Side-chain chemistry of a minibinder against a bacterial lysozyme

A helical surface that mixes small nonpolar side chains and aromatic rings with charged groups poses a double problem: a binder has to cover the nonpolar area while leaving the charges access to water or to a polar partner. The site considered here, on a lysozyme from a Terriglobia bacterium, was such a surface. All structures and binding effects below were predicted by computation, and none should be taken as an experimental finding.

The target sequence, possibly one domain of the protein, was: MDSEEVIARLETFEGRVPHMYRCTGGDVTIGIGHALLAIGDVAALPWMIGNRPAAANEAQADFQKVAAAPMGLVAGKYAGLTQCRLSDSDILQLARTDLESFVTRLSAELRNWNSYPNPVQAALFDMAFNLGIGGLKKFVKLLEAVDSGDWETAAQECHRRGVSEQRNDAVAALFWRAKSTQARAIG

The starting binder, 64 residues long, was: MTPLEKFQKKMDEASELFLKNAAEAIEKNKGNPERLKLMLDIIYLIYEGQAYKAIDEYLEDISQ

A model of the two together, with the target as the first chain:
């Protein structure tokens, strides 16, 4: 699985936002879909105000203001509530760290992860990033199909409600690519 | 609509979306051809998904 391809795909669907905002699910979010669920998550990031490092209380104030704001706004609408920003290089590094963390968890939770074709890994990663690994594991028919190499059924069973049609189409295409590649290798 | 007309409509819609998204990606990524390639690959992936689904639906329709 090519990490830069995966991150670019995530950015297409999650955006790249240098300030805290609320995602469609209501979580305070930063960068490329990175959820800030606890005080430690906020404090761990290299926040800047202009060219100076932000103090911890400045980042926490931004979190509190964004968490109290209404849901359902486009990400840019939250910019005015916030002082702290992440640089592009820090956003990309955070995304790489998130990718590594999710892949580590996927490898531990899905026994056959290392045997899956690259496009299948990319599809499952997008779903796990979006749903959480617990949410992915609820797709029992999908995971049975994946473990049996039934990529057509996997493409049919990967649809997520509340996710854009384009995002669902991209994931289904990744499973269809695995079917197409496997058919050529066998035939 | 006939199965063929439905397929053609779905393919027209997929093509329109591809061209719109590609034009936006080209504009947003001026001067960064490596990133532009990554964005176009993703936009093409979305198109593949839409096309494969249209093909599947057509084949199912004509098998009844």
């Amino acid at each position: 699985m090519d990490s830069e391809e995966v991150i670019a795909r995530l950015e297409t669907f999650e955006g790249r936002v240098p300030h805290m905002y609320r995602c469609t699910g209501g979580d305070v979010t930063i960068g490329i879909g990175h959820a800030l669920l606890a005080i430690g998550d906020v404090a761990a990031l290299p926040w800047m105000i202009g060219n100076r490092p932000a103090a911890a209380n400045e980042a926490q104030a931004d979190f509190q203001k964004v968490a109290a704001a209404p849901m359902g706004l486009v990400a840019g609408k939250y910019a005015g509530l916030t002082q702290c920003r992440l640089s592009d290089s820090d956003i990309l590094q955070l995304a790489r760290t998130d990718l590594e963390s999710f892949v580590t968890r996927l490898s531990a939770e899905l026994r056959n992860w290392n045997s899956y074709p690259n496009p299948v890994q990319a599809a499952l990663f997008d779903m796990a990033f979006n749903l959480g690994i617990g949410g992915l594991k609820k797709f029992v028919k999908l995971l049975e199909a994946v473990d049996s190499g039934d990529w057509e059924t996997a493409a049919q069973e990967c649809h997520r409600r509340g996710v854009s049609e384009q995002r669902n189409d991209a994931v289904a295409a990744l499973f269809w690519r695995a079917k197409s590649t496997q058919a050529r290798a066998i035939g | 609509m006939t199965p063929l007309e439905k397929f053609q409509k779905k393919m027209d819609e997929a093509s329109e979306l591809f061209l719109k998204n590609a034009a936006e990606a080209i504009e947003k990524n001026k001067g960064n051809p490596e990133r532009l390639k990554l964005m176009l690959d993703i936009i093409y992936l979305i198109y593949e998904g839409q096309a494969y689904k249209a093909i599947d639906e057509y084949l199912e329709d004509i098998s009844q």

The binder met the target mainly through its second helix. Each variant was compared with the parent sequence, meaning the best design up to that point.

Variant 1. Binder Ile46 was changed to Thr and Glu48 to Pro, both in the second helix. Ile46 had rested against target Phe13 and Gln166, and Glu48 had formed a salt bridge with target Arg177. Checked in silico, the pair looked like a large downgrade. No reliable binding arrangement emerged. Proline may have disrupted the helix and threonine may have weakened nonpolar packing, but their effects could not be separated.

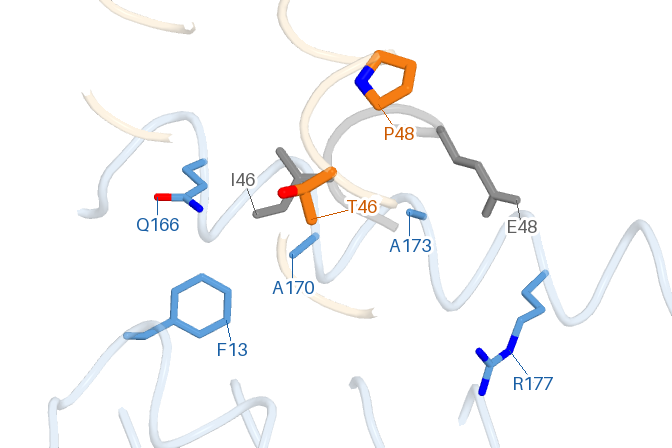
Ile46 to Thr and Glu48 to Pro near target Phe13, Gln166 and Arg177, with old side chains gray, new ones orange and target residues blue. Throughout, dashed lines are the polar contacts of just the one model drawn; only those that persist from model to model count as bonds in the text.

Variant 2. The same binder positions, facing the same partners, were changed from Ile46 to Leu and Glu48 to Asp. With these substitutions, recognition of the target was predicted to deteriorate. The binder shifted, Leu46 met target Thr12, Phe13 and Ala170, and Asp48 found no lasting partner. Aspartate, one methylene shorter than glutamate, probably fell short of target Arg177, although leucine's different branching may also have mattered.

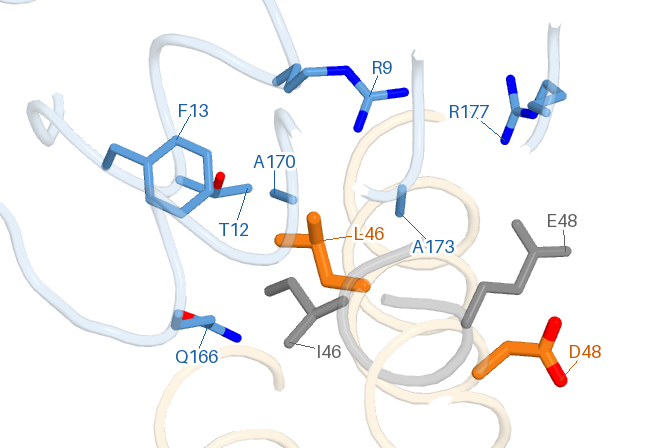
Ile46 to Leu and Glu48 to Asp, with target Thr12, Phe13, Ala170 and Arg177.

Variant 3. Binder Leu45 to Asp was combined with Glu48 to Asp. Leu45 had lain among target Arg9, Ala170, Ala173, Leu174 and Arg177, the last also being the partner of Glu48. The combination was computed to be about neutral for binding, and the parent sequence was kept. In a shifted complex, Asp45 formed salt bridges with both arginines, while Asp48 again lacked a steady contact. The new ion pairs plausibly made up for the lost interactions.

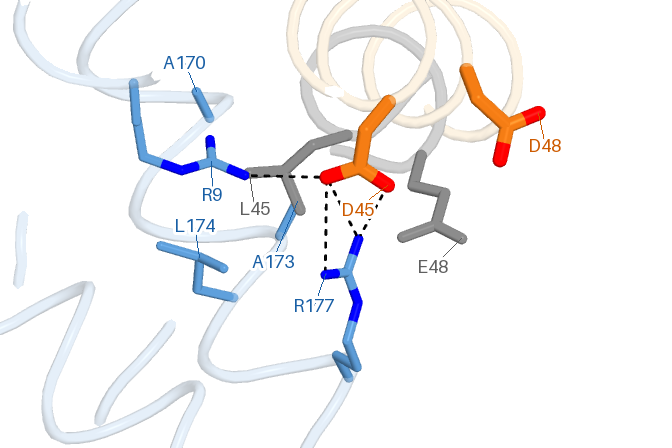
Leu45 to Asp and Glu48 to Asp, with target Arg9, Leu174 and Arg177.

Variant 4. Binder Tyr52, which had leaned on target Trp176 farther along the second helix, was changed to His. The predicted direction for binding was upward, and this variant became the parent sequence. His52 lay against the same tryptophan, preserving a contact between aromatic residues. Since the partner was unchanged, the contacts did not explain the gain.

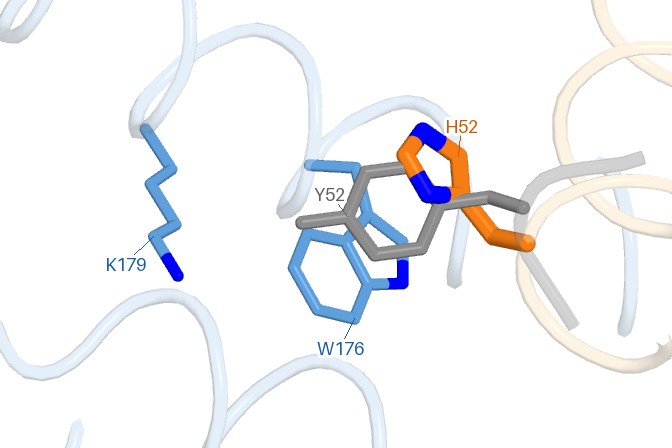
Tyr52 to His, with target Trp176 and Lys179.

Variant 5. Binder Gly49, which had only grazed target Asp169 and Ala173, was changed to Arg. This variant was expected to bind much less strongly. Arg49 pressed against both residues and the binder moved, so that Leu45 lost target Ala170 and Ala173, and Ile42 lost target Thr12. Glycine's lack of a side chain had probably allowed a close approach that arginine obstructed.

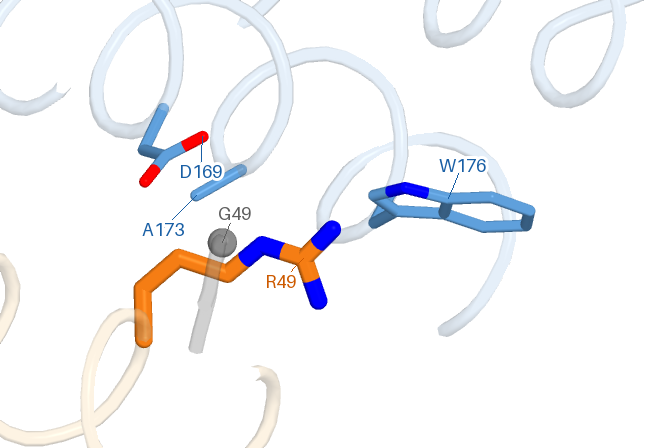
Gly49 to Arg, with target Asp169, Ala173 and Trp176.

Variant 6. Binder Arg35, early in the second helix, was changed to Ile. It had made a salt bridge with target Glu11 while lying near the like charge of target Arg16. In the computed comparison, this looked like a severe downgrade. The binder could not be placed with confidence. Isoleucine could not pair with glutamate, and that loss may have outweighed any relief from repulsion.

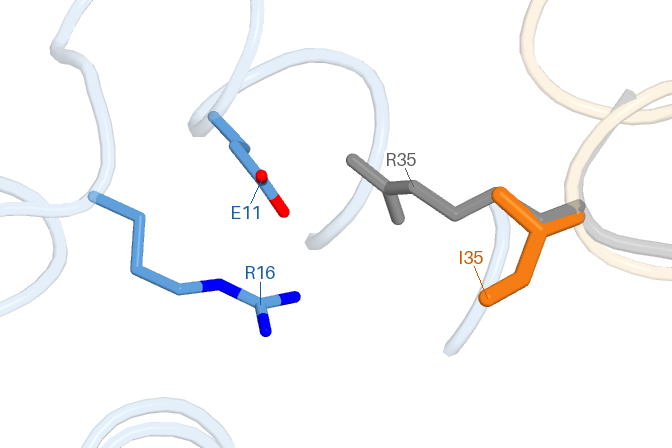
Arg35 to Ile, with target Glu11 and Arg16.

Variant 7. Binder Leu45 was changed to Ala. In the parent sequence it had covered target Ala170, Ala173, Leu174 and Arg177. Modelled recognition of the target deteriorated sharply. Ala45 held no steady contact, the binder shifted, and the bridge from Glu48 to target Arg177 disappeared. A methyl group apparently supplied neither leucine's packing nor a polar substitute, and new hydrogen bonds from binder Lys28 and Asn29 to target Arg16 did not compensate.

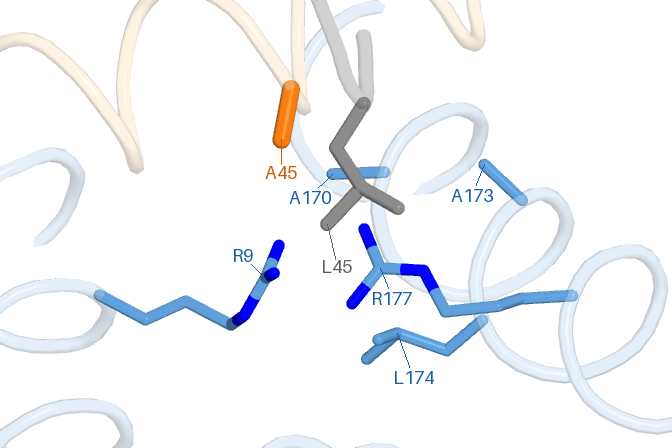
Leu45 to Ala, with target Ala170, Ala173, Leu174 and Arg177.

Variant 8. Binder Leu45, seated on that same patch, was changed to Gln. The substitution was predicted to be roughly neutral for binding and was not carried forward. Gln45 hydrogen-bonded to target Arg9 and Arg177, while a shift separated binder Glu48 from target Arg177 and binder His52 from target Trp176. As with aspartate, engaging both arginines seemed to offset the losses.

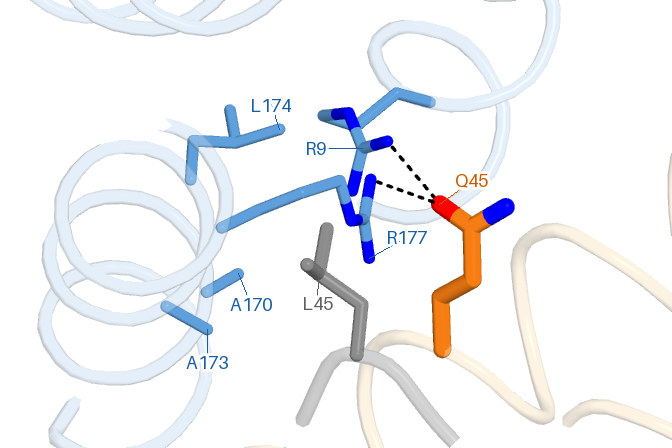
Leu45 to Gln, with target Arg9, Leu174 and Arg177.

Variant 9. Binder Glu48, the salt-bridge partner of target Arg177, was changed to Thr. The direction of computed binding was steeply downward. Thr48 merely brushed target Ala173. Loss of the ion pair was a likely cause, perhaps along with threonine's weaker preference for helices. Variants 3 and 8 had tolerated losing this bridge, but there binder residue 45 gave the arginine another polar partner.

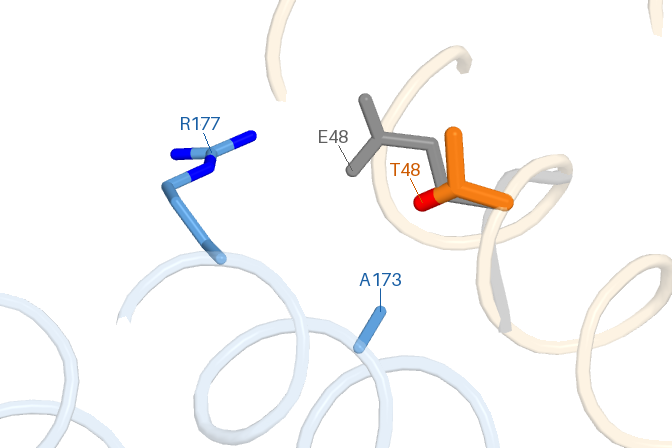
Glu48 to Thr, with target Ala173 and Arg177.

Variant 10. Binder Met39 to Val was combined with Gly49 to Arg. Met39 had rested on target Ala8, and Gly49 had lightly touched target Asp169 and Ala173. By prediction, the variant probably bound far less strongly. No dependable complex was obtained. Arg49 had already been damaging alone and could have accounted for the result, leaving the effect of Val39 unknown.

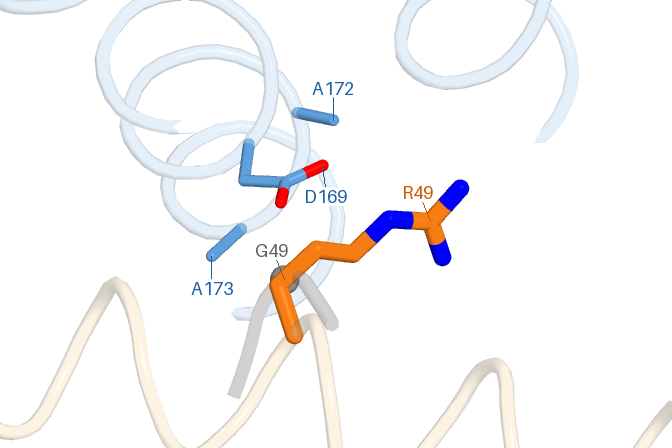
Gly49 to Arg, with target Asp169, Ala172 and Ala173.

Variant 11. Binder Asn21, in the first helix and in marginal contact with target Gln166, was changed to Asp. Examined in silico, this looked like a downgrade. Asp21 kept no persistent contact. Replacing an amide with a carboxylate added negative charge at nearly constant size, but the loss of so faint a contact did not explain the decline.

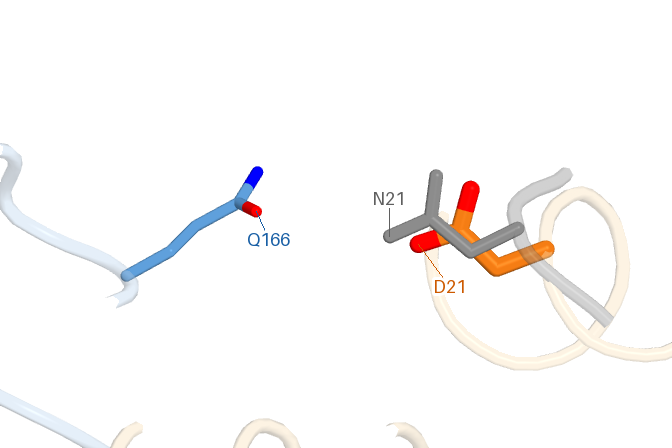
Asn21 to Asp, with target Gln166.

Variant 12. Binder Ile42, which had sat against target Ala8, Arg9 and Thr12, was changed to Val. Recognition of the target was predicted to improve, and Val42 joined His52 in the parent sequence. Valine kept the same partners, while binder Leu38 moved its contact from target Ala8 to Glu4. A side chain one carbon smaller, still branched and nonpolar, may have fitted more easily between the helices.

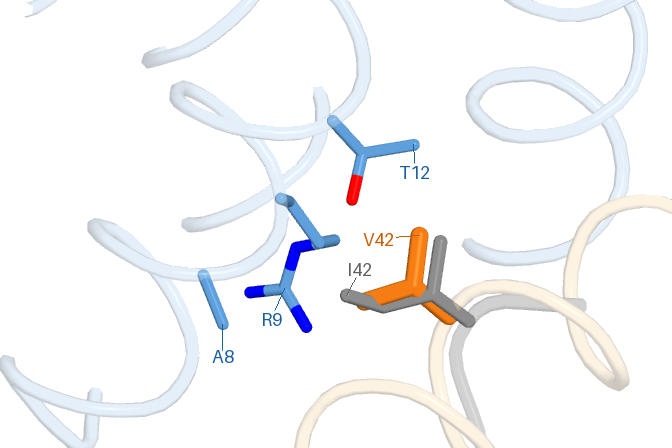
Ile42 to Val, with target Ala8, Arg9 and Thr12.

Variant 13. Binder Asp56, late in the second helix and just within reach of target Trp176, was changed to Phe. The substitution was modelled as essentially neutral for binding and was not retained. The new ring settled against target Gln156 instead of the tryptophan, suggesting that added nonpolar contact at this edge was worth little.

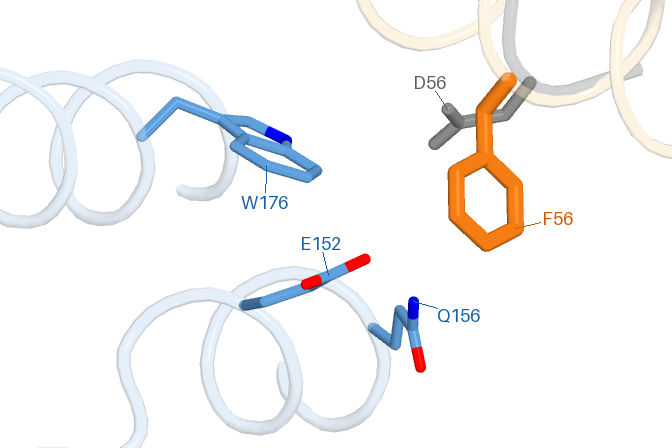
Asp56 to Phe, with target Glu152, Gln156 and Trp176.

Variant 14. Binder Leu45, in contact with target Ala170, Ala173, Leu174 and Arg177, was changed to Met. Predicted binding went sharply downward. Met45 touched target Glu5 and Arg177 but left the alanines and leucine, and binder Val42 lost target Thr12. Hydrophobicity alone seemed insufficient: the flexible, unbranched chain reproduced neither leucine's fit nor the polar bonds of aspartate and glutamine.

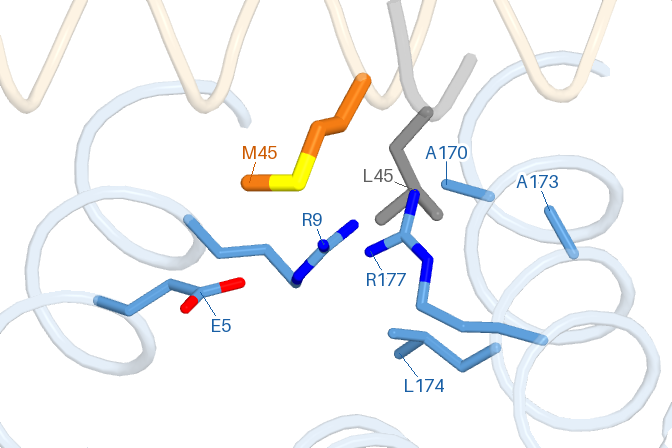
Leu45 to Met, with target Glu5, Ala170, Ala173, Leu174 and Arg177.

Variant 15. Binder Met39, which had contacted target Ala8, was changed to His. The variant was expected to bind about as strongly as the parent sequence, which stayed in place. His39 kept that contact and also reached target Glu11. The ring apparently replaced methionine's modest packing without a net benefit.

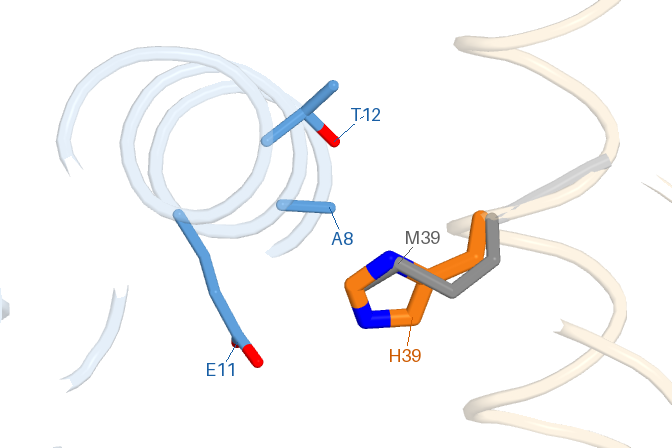
Met39 to His, with target Ala8, Glu11 and Thr12.

Variant 16. Binder Met39 to His was combined with His52 to Tyr. The old residues had touched target Ala8 and Trp176, respectively. Checked in silico, the pair looked like an upgrade, and both substitutions were kept. The binder shifted, placing His39 on target Thr12 and Tyr52 on target Trp176 and Ser180. Binder Leu38, Val42 and Leu45 gained target Ala8, Phe13 and Arg9, respectively, while binder Leu17 left target Gln166 and binder Arg35 left target Glu11 and Arg16. Only Tyr52 distinguished this variant from variant 15, so tyrosine appeared helpful alongside His39 and Val42, although histidine had been preferred in the starting background. The better ring probably depended on how the whole helix was seated.

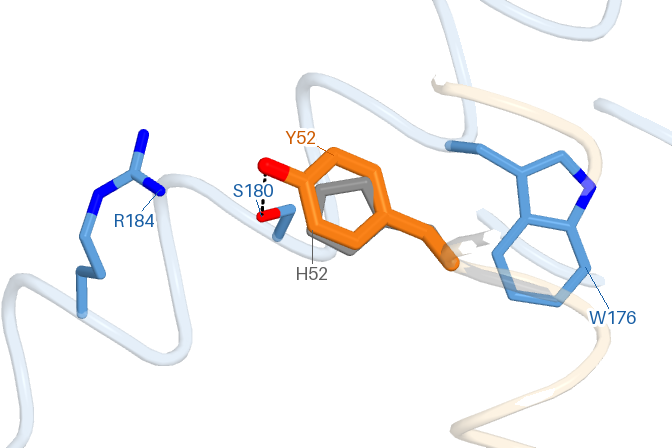
His52 to Tyr, with the old binder laid onto the new pose, beside target Trp176, Ser180 and Arg184.

The best design overall was variant 16, which had a confidently modelled interface and was predicted to be a far better binder than the start. Because position 52 had returned to tyrosine, its only net substitutions were Met39 to His and Ile42 to Val.

Its sequence was: MTPLEKFQKKMDEASELFLKNAAEAIEKNKGNPERLKLHLDVIYLIYEGQAYKAIDEYLEDISQ

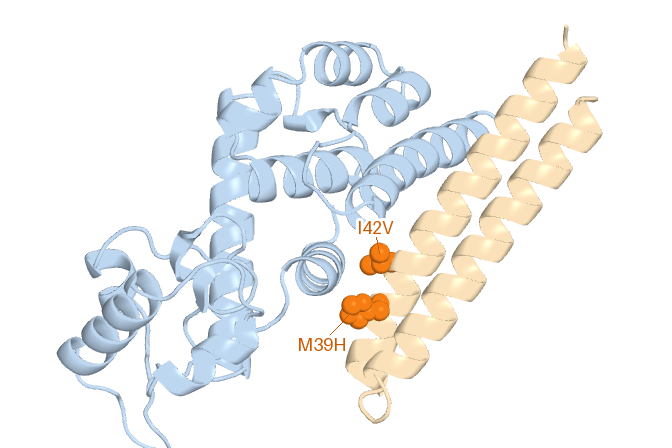
The final complex, with the target pale blue, the binder pale orange and the side chains that differ from the start as orange spheres.

Taken together, the predictions favored a binder helix with a compact nonpolar face: Leu38 on target Ala8 and Glu11, Val42 on target Arg9, Thr12, Phe13 and Gln166, Leu45 on target Arg9, Ala170, Ala173 and Leu174, and Ile46 on target Gln166, Asp169 and Ala170. Position 45 called for either leucine's shape or a polar group that engaged both target arginines, though the polar route brought no net gain. Around this core, the predictions favored binder Glu48 paired with target Arg177, and the combination of His39 on target Thr12 with Tyr52 on target Trp176. Binder Lys53 and Asp56 also lay against that tryptophan, with Asp56 bridging to target Lys179.

The changes they disfavored in the binder were Ala or Met at 45, a bulky Arg in place of Gly49, Asp at 21, and loss of Glu48 without another polar partner for target Arg177. Ile at 35 was also strongly disfavored while Arg35 paired with target Glu11, although the final complex lacked that bridge. Fit appeared to matter more than added contact, and a preference seen in one background did not always hold in another.